# Side-chain replacements in a nanobody against an IclR-ED domain-containing protein

A site built from strands, loops and neighbouring helices poses a mixed chemical problem: a binder must cover nonpolar side chains while finding partners for the charges and backbone groups that it separates from water. Here the site belongs to an IclR-ED domain-containing protein from a Deltaproteobacteria bacterium, and the binder is a nanobody.

Target sequence, possibly a single domain of the protein: MALIDDPTVVASLLTQMEAQLPISAQVTPEVRHMLRARKVLIPAHRRVQIEHVMYAGDEGGIVCGLAFPGSSREAVVISLTHLRIAAAHPLANAIREYQRTRVHKLSQSR

Starting nanobody: QVQLVESGGGLVQAGGSLRLSCAASGSVSSFNSIGWYRQAPGKQRELVAAILSSGITFYADSVKGRFTLSRDNAKNTVYLQMNSLKPEDTAVYYCNVNHRGQYWGQGTQVTVSS

In silico complex, binder last:
Amino acid sequence: MALIDDPTVVASLLTQMEAQLPISAQVTPEVRHMLRARKVLIPAHRRVQIEHVMYAGDEGGIVCGLAFPGSSREAVVISLTHLRIAAAHPLANAIREYQRTRVHKLSQSR
Amino acid sequence: QVQLVESGGGLVQAGGSLRLSCAASGSVSSFNSIGWYRQAPGKQRELVAAILSSGITFYADSVKGRFTLSRDNAKNTVYLQMNSLKPEDTAVYYCNVNHRGQYWGQGTQVTVSS
């Protein structure tokens, strides 16, 4: 039934990420540009906090509610595939594998 | 602990509308998120709409422009207004609260006939 995400991987990763929230992340340069158009300004080296993780179905994938230190007014929801997690984080490998697999699958289904 | 009770589901023809209600027994002001998920037969439960602690409301792409999530703090209740319903919206709809853990209602069936 799932064309992009493996349901077992998603369920396991969601459970693990929820248990470790908040998770520090960086947005990619492409996403920083997109957020600037929405008047959300993130300095190049500023980390954001993942405070929510949710599943938006196979089409949307795992999505993250972000908060920025010092401002709740800059909150956004963005795909996990647009975030970079520090290599030292316990979930870094699992998150990177999900991201790589989903991006690969999306490129094939289009 | 938080208890959630959904209501408002039912059978409706495509193009119609329904309003789902979710009454919460706990403090609504302290939730990390509150909203609605849905699960169709053979599919995973997926987010429909949620109000996050930041104040932002998120909608799944499949429902944007058709569904509106709102809350009434005086009644400890959230509502999902569902307009322009499609057969693809047929599912059990679950109210969900994240407050140091996930809390779920029992679900309310929404069936959209063509």

All structures and effects on binding are computed, and none has been measured. Numbering is sequential along each chain and follows no antibody scheme.

Initially, the nanobody's framework residue Q44 rests against target P7 and Y55, while L47 covers target M54 and pairs its backbone with that of Y55. In CDR2, L52 lies against target H52 and M54, and F58 against target V77. In CDR3, Q102 hydrogen-bonds to target E18. Each candidate makes replacements in the baseline, the best nanobody so far, and is compared with it.

## 1. S33->W

S33->W, in CDR1, is expected to reduce affinity sharply. The serine has no persistent contact with the target, and the tryptophan candidate cannot be placed reliably. The indole may be too bulky here, although no contact establishes this. S33 stays.

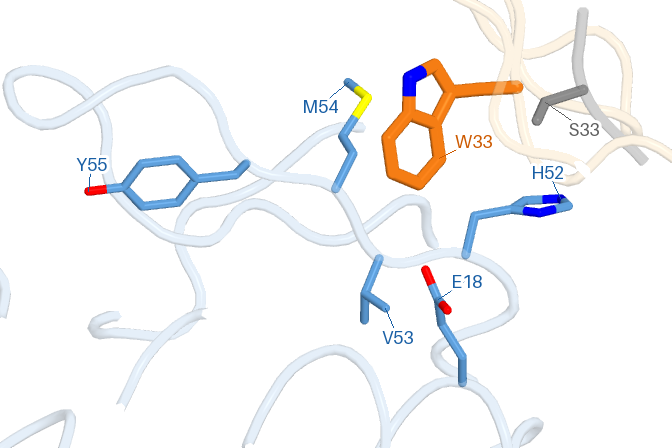
S33->W near target E18, H52, M54 and Y55, with the old side chain gray, the new one orange and target residues blue. Here and below, any dashes link polar atoms that lie close in one sampled model; some don't hold up in repeat predictions, and the text doesn't count them.

## 2. L52->F

With L52->F in CDR2, predicted affinity is lower. Leucine fits against target H52 and M54, whereas phenylalanine leaves the binding geometry uncertain. A larger, flat ring may suit this surface less well than a branched chain, and leucine is retained.

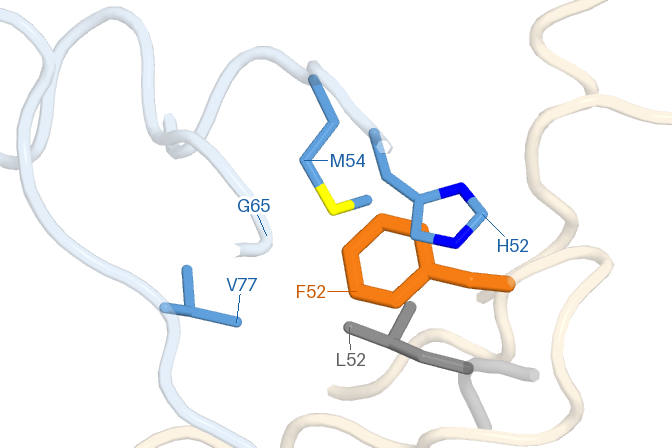
L52->F beside target H52, M54, G65 and V77.

## 3. L52->I/S53->D

The CDR2 pair L52->I/S53->D is expected to hurt binding considerably. In the baseline, L52 meets target H52 and M54, and S53 only grazes H52. The candidate has no dependable bound arrangement. Isoleucine branches closer to the backbone, and aspartate brings negative charge near target E51, so either could be responsible. Neither is kept.

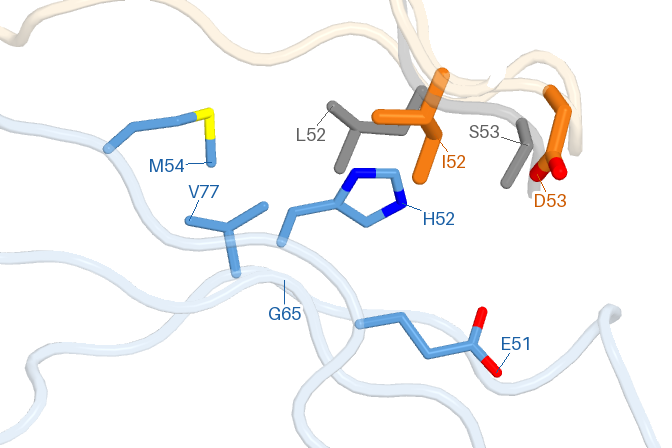
L52->I/S53->D laid onto the baseline pose, with target E51, H52, M54 and V77.

## 4. L52->I/S54->M

Predicted affinity is much lower for L52->I/S54->M. This candidate again reshapes the side chain lying on target H52 and M54, and it enlarges a CDR2 serine that just reaches target A75. No reliable complex emerges. Isoleucine is a suspect because it recurs from candidate 3, but it is not examined alone. The baseline stands.

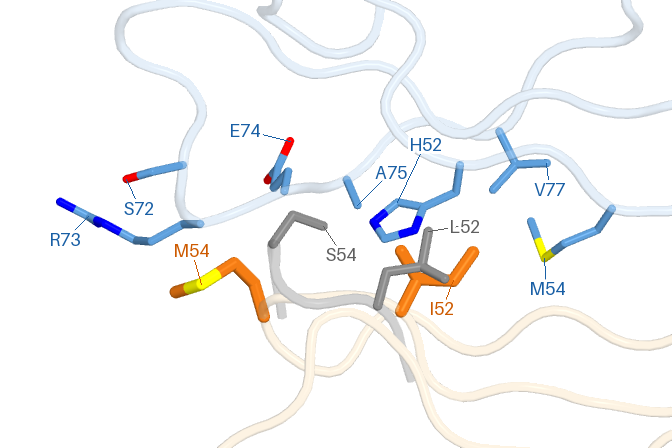
L52->I/S54->M with target H52, M54, A75 and V77.

## 5. I56->R

I56->R, also in CDR2, is expected to reduce affinity. Isoleucine makes only glancing contact with target A75 and V76. The arginine candidate's position on the target is uncertain, so contacts do not explain the loss, and it is set aside.

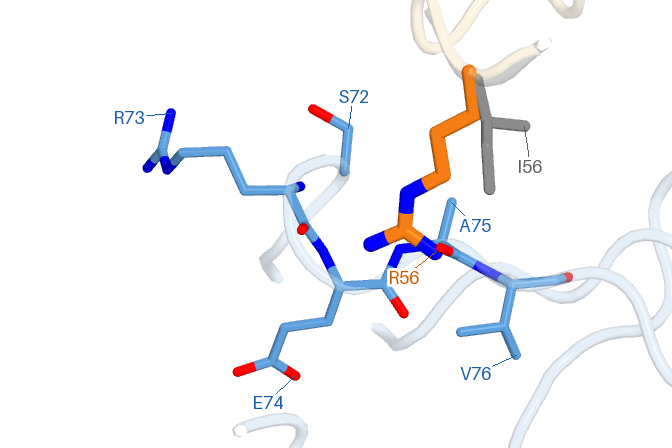
I56->R superimposed on the baseline pose, beside target S72 through V76.

## 6. N32->K/I56->R

Together, N32->K/I56->R are expected to enhance affinity. In CDR1, N32 only brushes target H52, whereas K32 lies against it and forms a salt bridge with target E18. R56 exchanges the marginal contacts of isoleucine for hydrogen bonds to the backbone of target F68, G70 and S72, and it packs along F68, R73, E74 and A75. Its guanidinium group is well suited to a loop's exposed carbonyl oxygens.

The interface also grows elsewhere. Binder L52 reaches target A75, binder T57 pairs backbones with A75, and framework K64 forms a salt bridge with target E74.

Since I56->R alone is unfavorable, lysine makes the difference in this background, perhaps by securing an orientation in which arginine can engage the loop. Its effect without arginine is unknown. Both replacements enter the baseline.

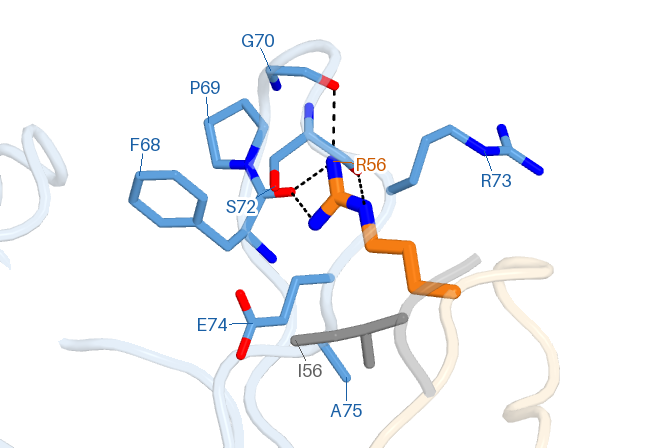
I56->R beside target F68, P69, G70 and S72 through A75.

## 7. S30->G

Predicted affinity is much higher with S30->G in CDR1. Neither serine nor glycine holds a steady contact with the target, although framework E46 now settles against target A56. Glycine permits backbone angles that other residues disfavor and may relax the loop carrying binder K32, but direct contacts do not account for so large a gain. G30 is carried forward with K32 and R56.

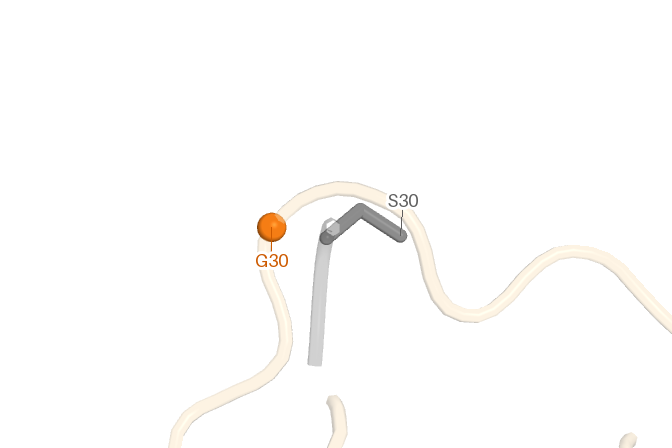
S30->G, with no target residue close enough to be drawn.

## 8. L52->F/N98->R

L52->F/N98->R is expected to hurt binding greatly. F52 keeps leucine's contacts with target H52, M54 and A75 and adds V77. In CDR3, R98 turns the asparagine's hydrogen bond with target E18 into a salt bridge.

These local additions come with losses. Binder K32 gives up its salt bridge to target E18 and its backbone hydrogen bond to target H52, and binder E46 leaves target A56. This candidate alone cannot apportion the cost between the replacements, and neither is adopted.

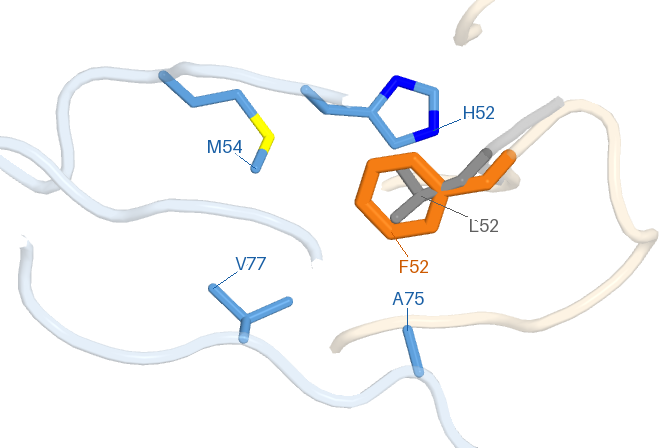
L52->F in the paired candidate, with target H52, M54, A75 and V77.

## 9. L52->F

On its own in the present baseline, L52->F gives far lower predicted affinity. Leucine's fit against target H52, M54 and A75 gives way to an ill-defined complex. Taken with candidate 2, this suggests that shape matters here as well as hydrophobicity. L52 remains.

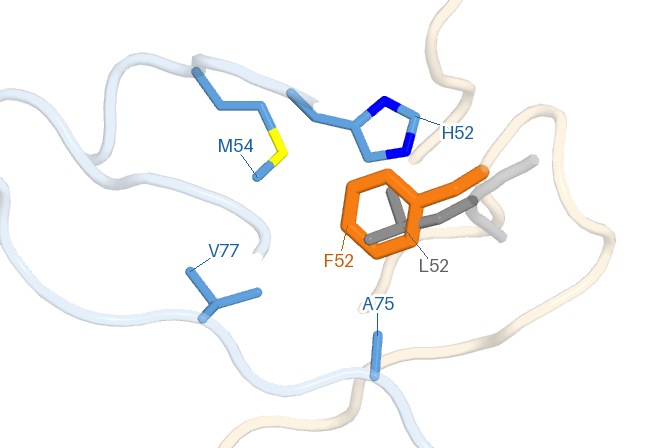
L52->F alone, with target H52, M54, A75 and V77.

## 10. N98->R

N98->R alone is expected to reduce affinity strongly. Where asparagine offers a hydrogen bond, arginine lies against target E18 and pairs with its charge. Binder K32 again loses its bridge to E18, while framework Q44 and E46 lose their packing against target Y55 and A56, respectively. The arginine plausibly competes with lysine for the same carboxylate and shifts the binder. N98 is kept.

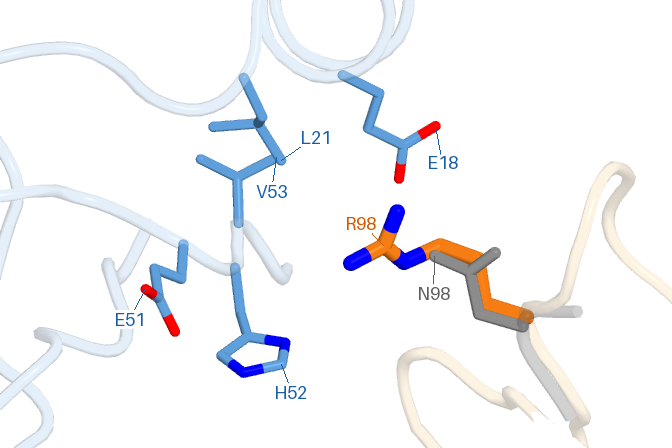
N98->R near target E18, L21, E51, H52 and V53.

## 11. T57->E

For T57->E in CDR2, predicted affinity is much lower. Threonine's backbone hydrogen-bonds to the backbone of target R73 and A75, but the glutamate candidate finds no trustworthy placement. Threonine may favor the extended conformation that this pairing needs, or negative charge may be unwelcome near target E74. The baseline is unchanged.

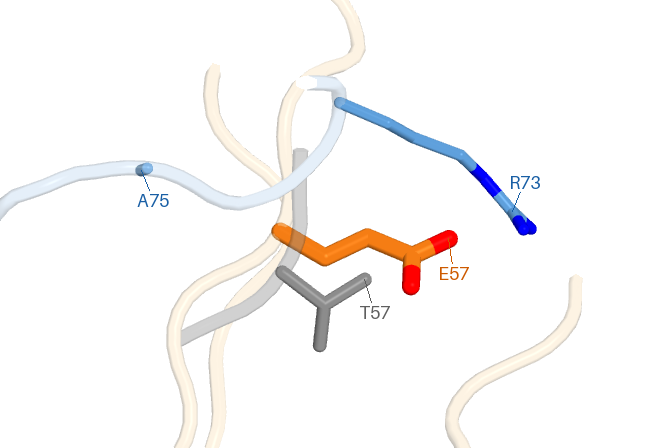
T57->E beside target R73 and A75.

## 12. S53->Y/F58->V

The CDR2 replacements S53->Y/F58->V are expected to hurt binding severely. In the baseline, S53 hydrogen-bonds to target H52 and F58 covers target V77. How the candidate would bind is unresolved. Tyrosine may crowd the serine's site, and valine may fall short of V77, but their effects cannot be separated. Both are discarded.

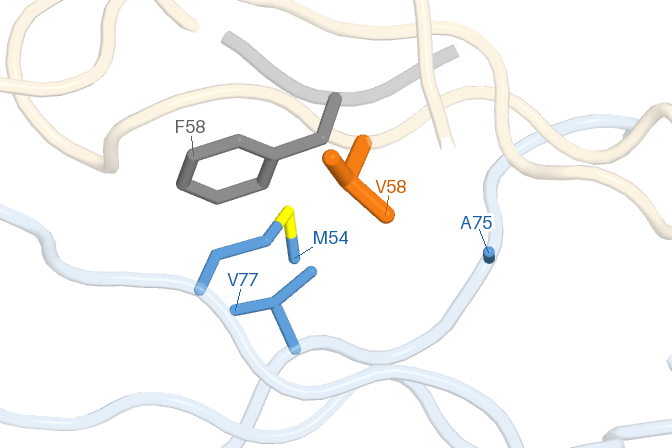
F58->V with target M54, A75 and V77.

## 13. T57->D/N98->H

T57->D/N98->H leaves predicted affinity far lower. D57 preserves the backbone pairing with target R73 and A75, while H98 touches target E18 without the asparagine's hydrogen bond. Binder K32 loses its salt bridge to E18, and binder E46 parts from target A56. Framework Q44 shifts its packing from target Y55 to D58, and binder K64 approaches the like charge of target R38.

The losses resemble those with N98->R, which hints at a disturbance around target E18, though aspartate may also contribute. Neither replacement is retained.

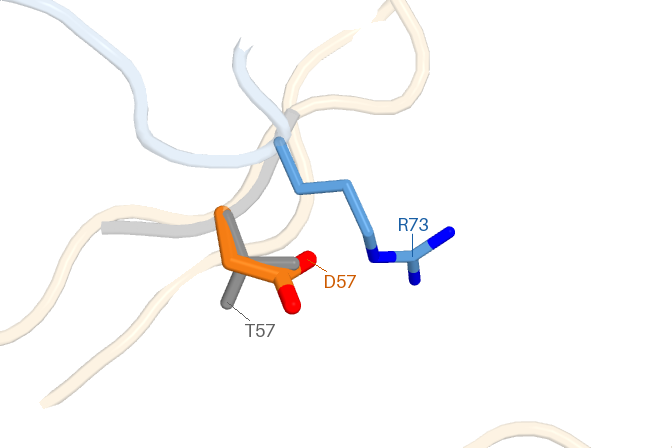
T57->D beside target R73.

## 14. F58->Y/N98->R

F58->Y/N98->R is expected to reduce affinity substantially. Tyrosine meets target V77 as phenylalanine does. R98 again trades a hydrogen bond for a salt bridge with target E18, while binder K32 loses its own bridge and binder E46 leaves target A56. Because N98->R is costly alone, it could explain the result, leaving tyrosine's effect unknown. The baseline holds.

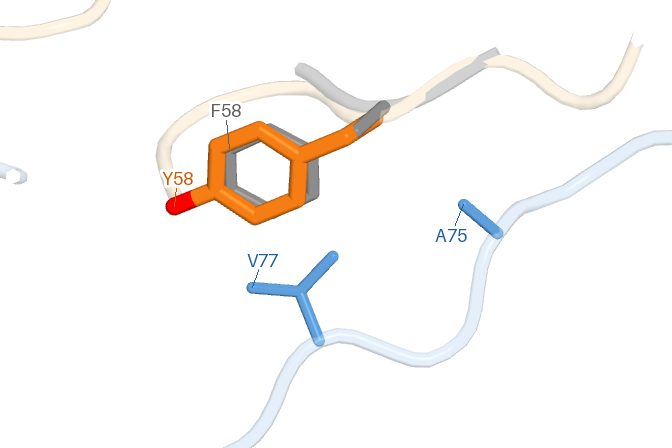
F58->Y near target A75 and V77.

## 15. R56->L

Predicted affinity is far lower after R56->L. Leucine still lies along target R73, E74 and A75, and it touches P69 in place of F68. Its side chain, however, cannot donate hydrogen bonds to the backbone of target F68, G70 and S72. Nonpolar contact alone appears insufficient at this loop, and R56 stays.

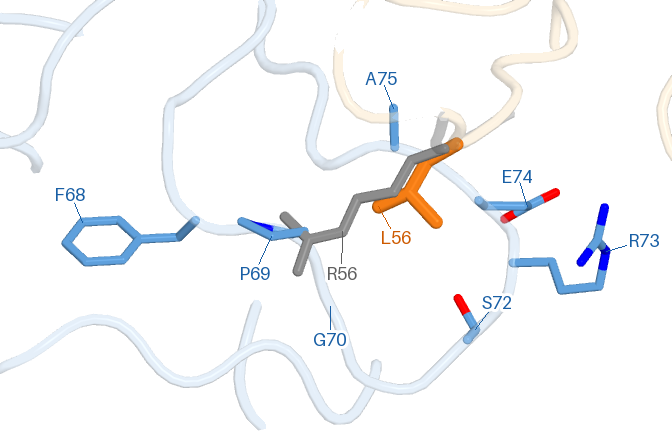
R56->L beside target F68, P69, G70 and S72 through A75.

## 16. S53->A/T57->I

S53->A/T57->I is expected to hurt binding markedly. The baseline hydrogen-bonds through S53 to target H52 and through the T57 backbone to target R73 and A75, whereas the candidate cannot be positioned with confidence. Each replacement removes a hydroxyl from CDR2. Losing the serine's bond to H52 is a plausible cause, but the larger isoleucine could matter too. Neither is carried forward.

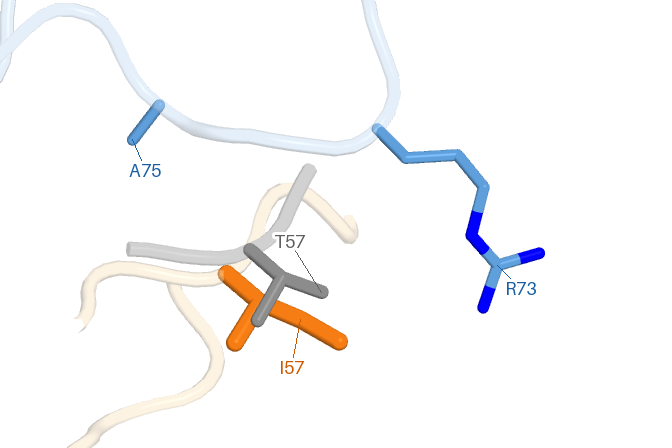
T57->I with target R73 and A75.

## 17. Q102->H

With Q102->H in CDR3, predicted affinity is much lower. Glutamine only skims target E18 in this baseline, and the histidine candidate has no well-defined binding mode. So faint a contact does not explain the size of the loss. Q102 is retained.

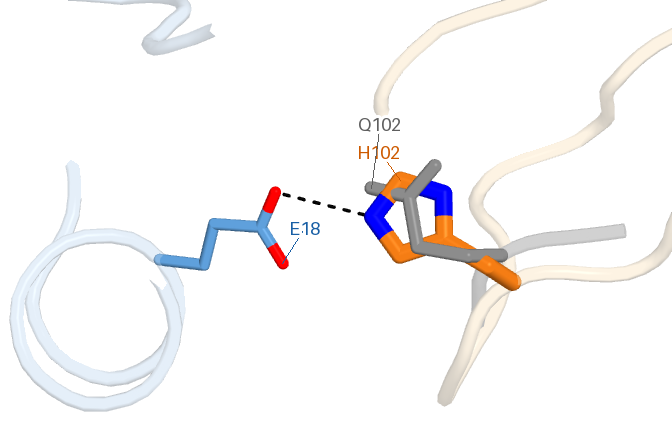
Q102->H near target E18.

## The final design and what the predictions favor

The best design is candidate 7, which carries S30->G/N32->K/I56->R. Its predicted affinity is much higher than that of the starting nanobody, and its interface is modelled with confidence.

Final nanobody: QVQLVESGGGLVQAGGSLRLSCAASGSVSGFKSIGWYRQAPGKQRELVAAILSSGRTFYADSVKGRFTLSRDNAKNTVYLQMNSLKPEDTAVYYCNVNHRGQYWGQGTQVTVSS

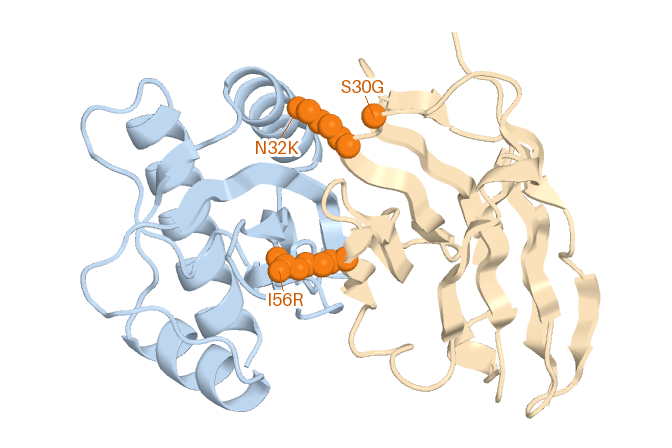
The final complex, with the target pale blue, the binder pale orange and side chains that differ from the start as orange spheres.

The predictions favor a nonpolar center bordered by well-placed polar groups. Binder L47 and L52 cover target M54, L52 also meets H52 and A75, and binder F58 covers V77. Backbone pairing joins binder L47 to target Y55, and binder T57 to target R73 and A75. The framework adds hydrogen bonds from Q44 to target Y55 and D58, contact between E46 and target A56, and a salt bridge from K64 to target E74.

Around this center, the favored binder combines lysine at 32, for target E18, with arginine at 56, for the backbone of the target loop. It keeps small, neutral hydrogen-bonding side chains at 53 and 98, for target H52 and E18, and has glycine at 30, whose benefit appears indirect.

The predictions argue against tryptophan at binder position 33, phenylalanine at 52, leucine at 56, glutamate at 57, arginine at 98 and histidine at 102, as well as R56 without K32. A new salt bridge or a larger packed surface is not expected to help if it displaces the interactions already holding the binder in place.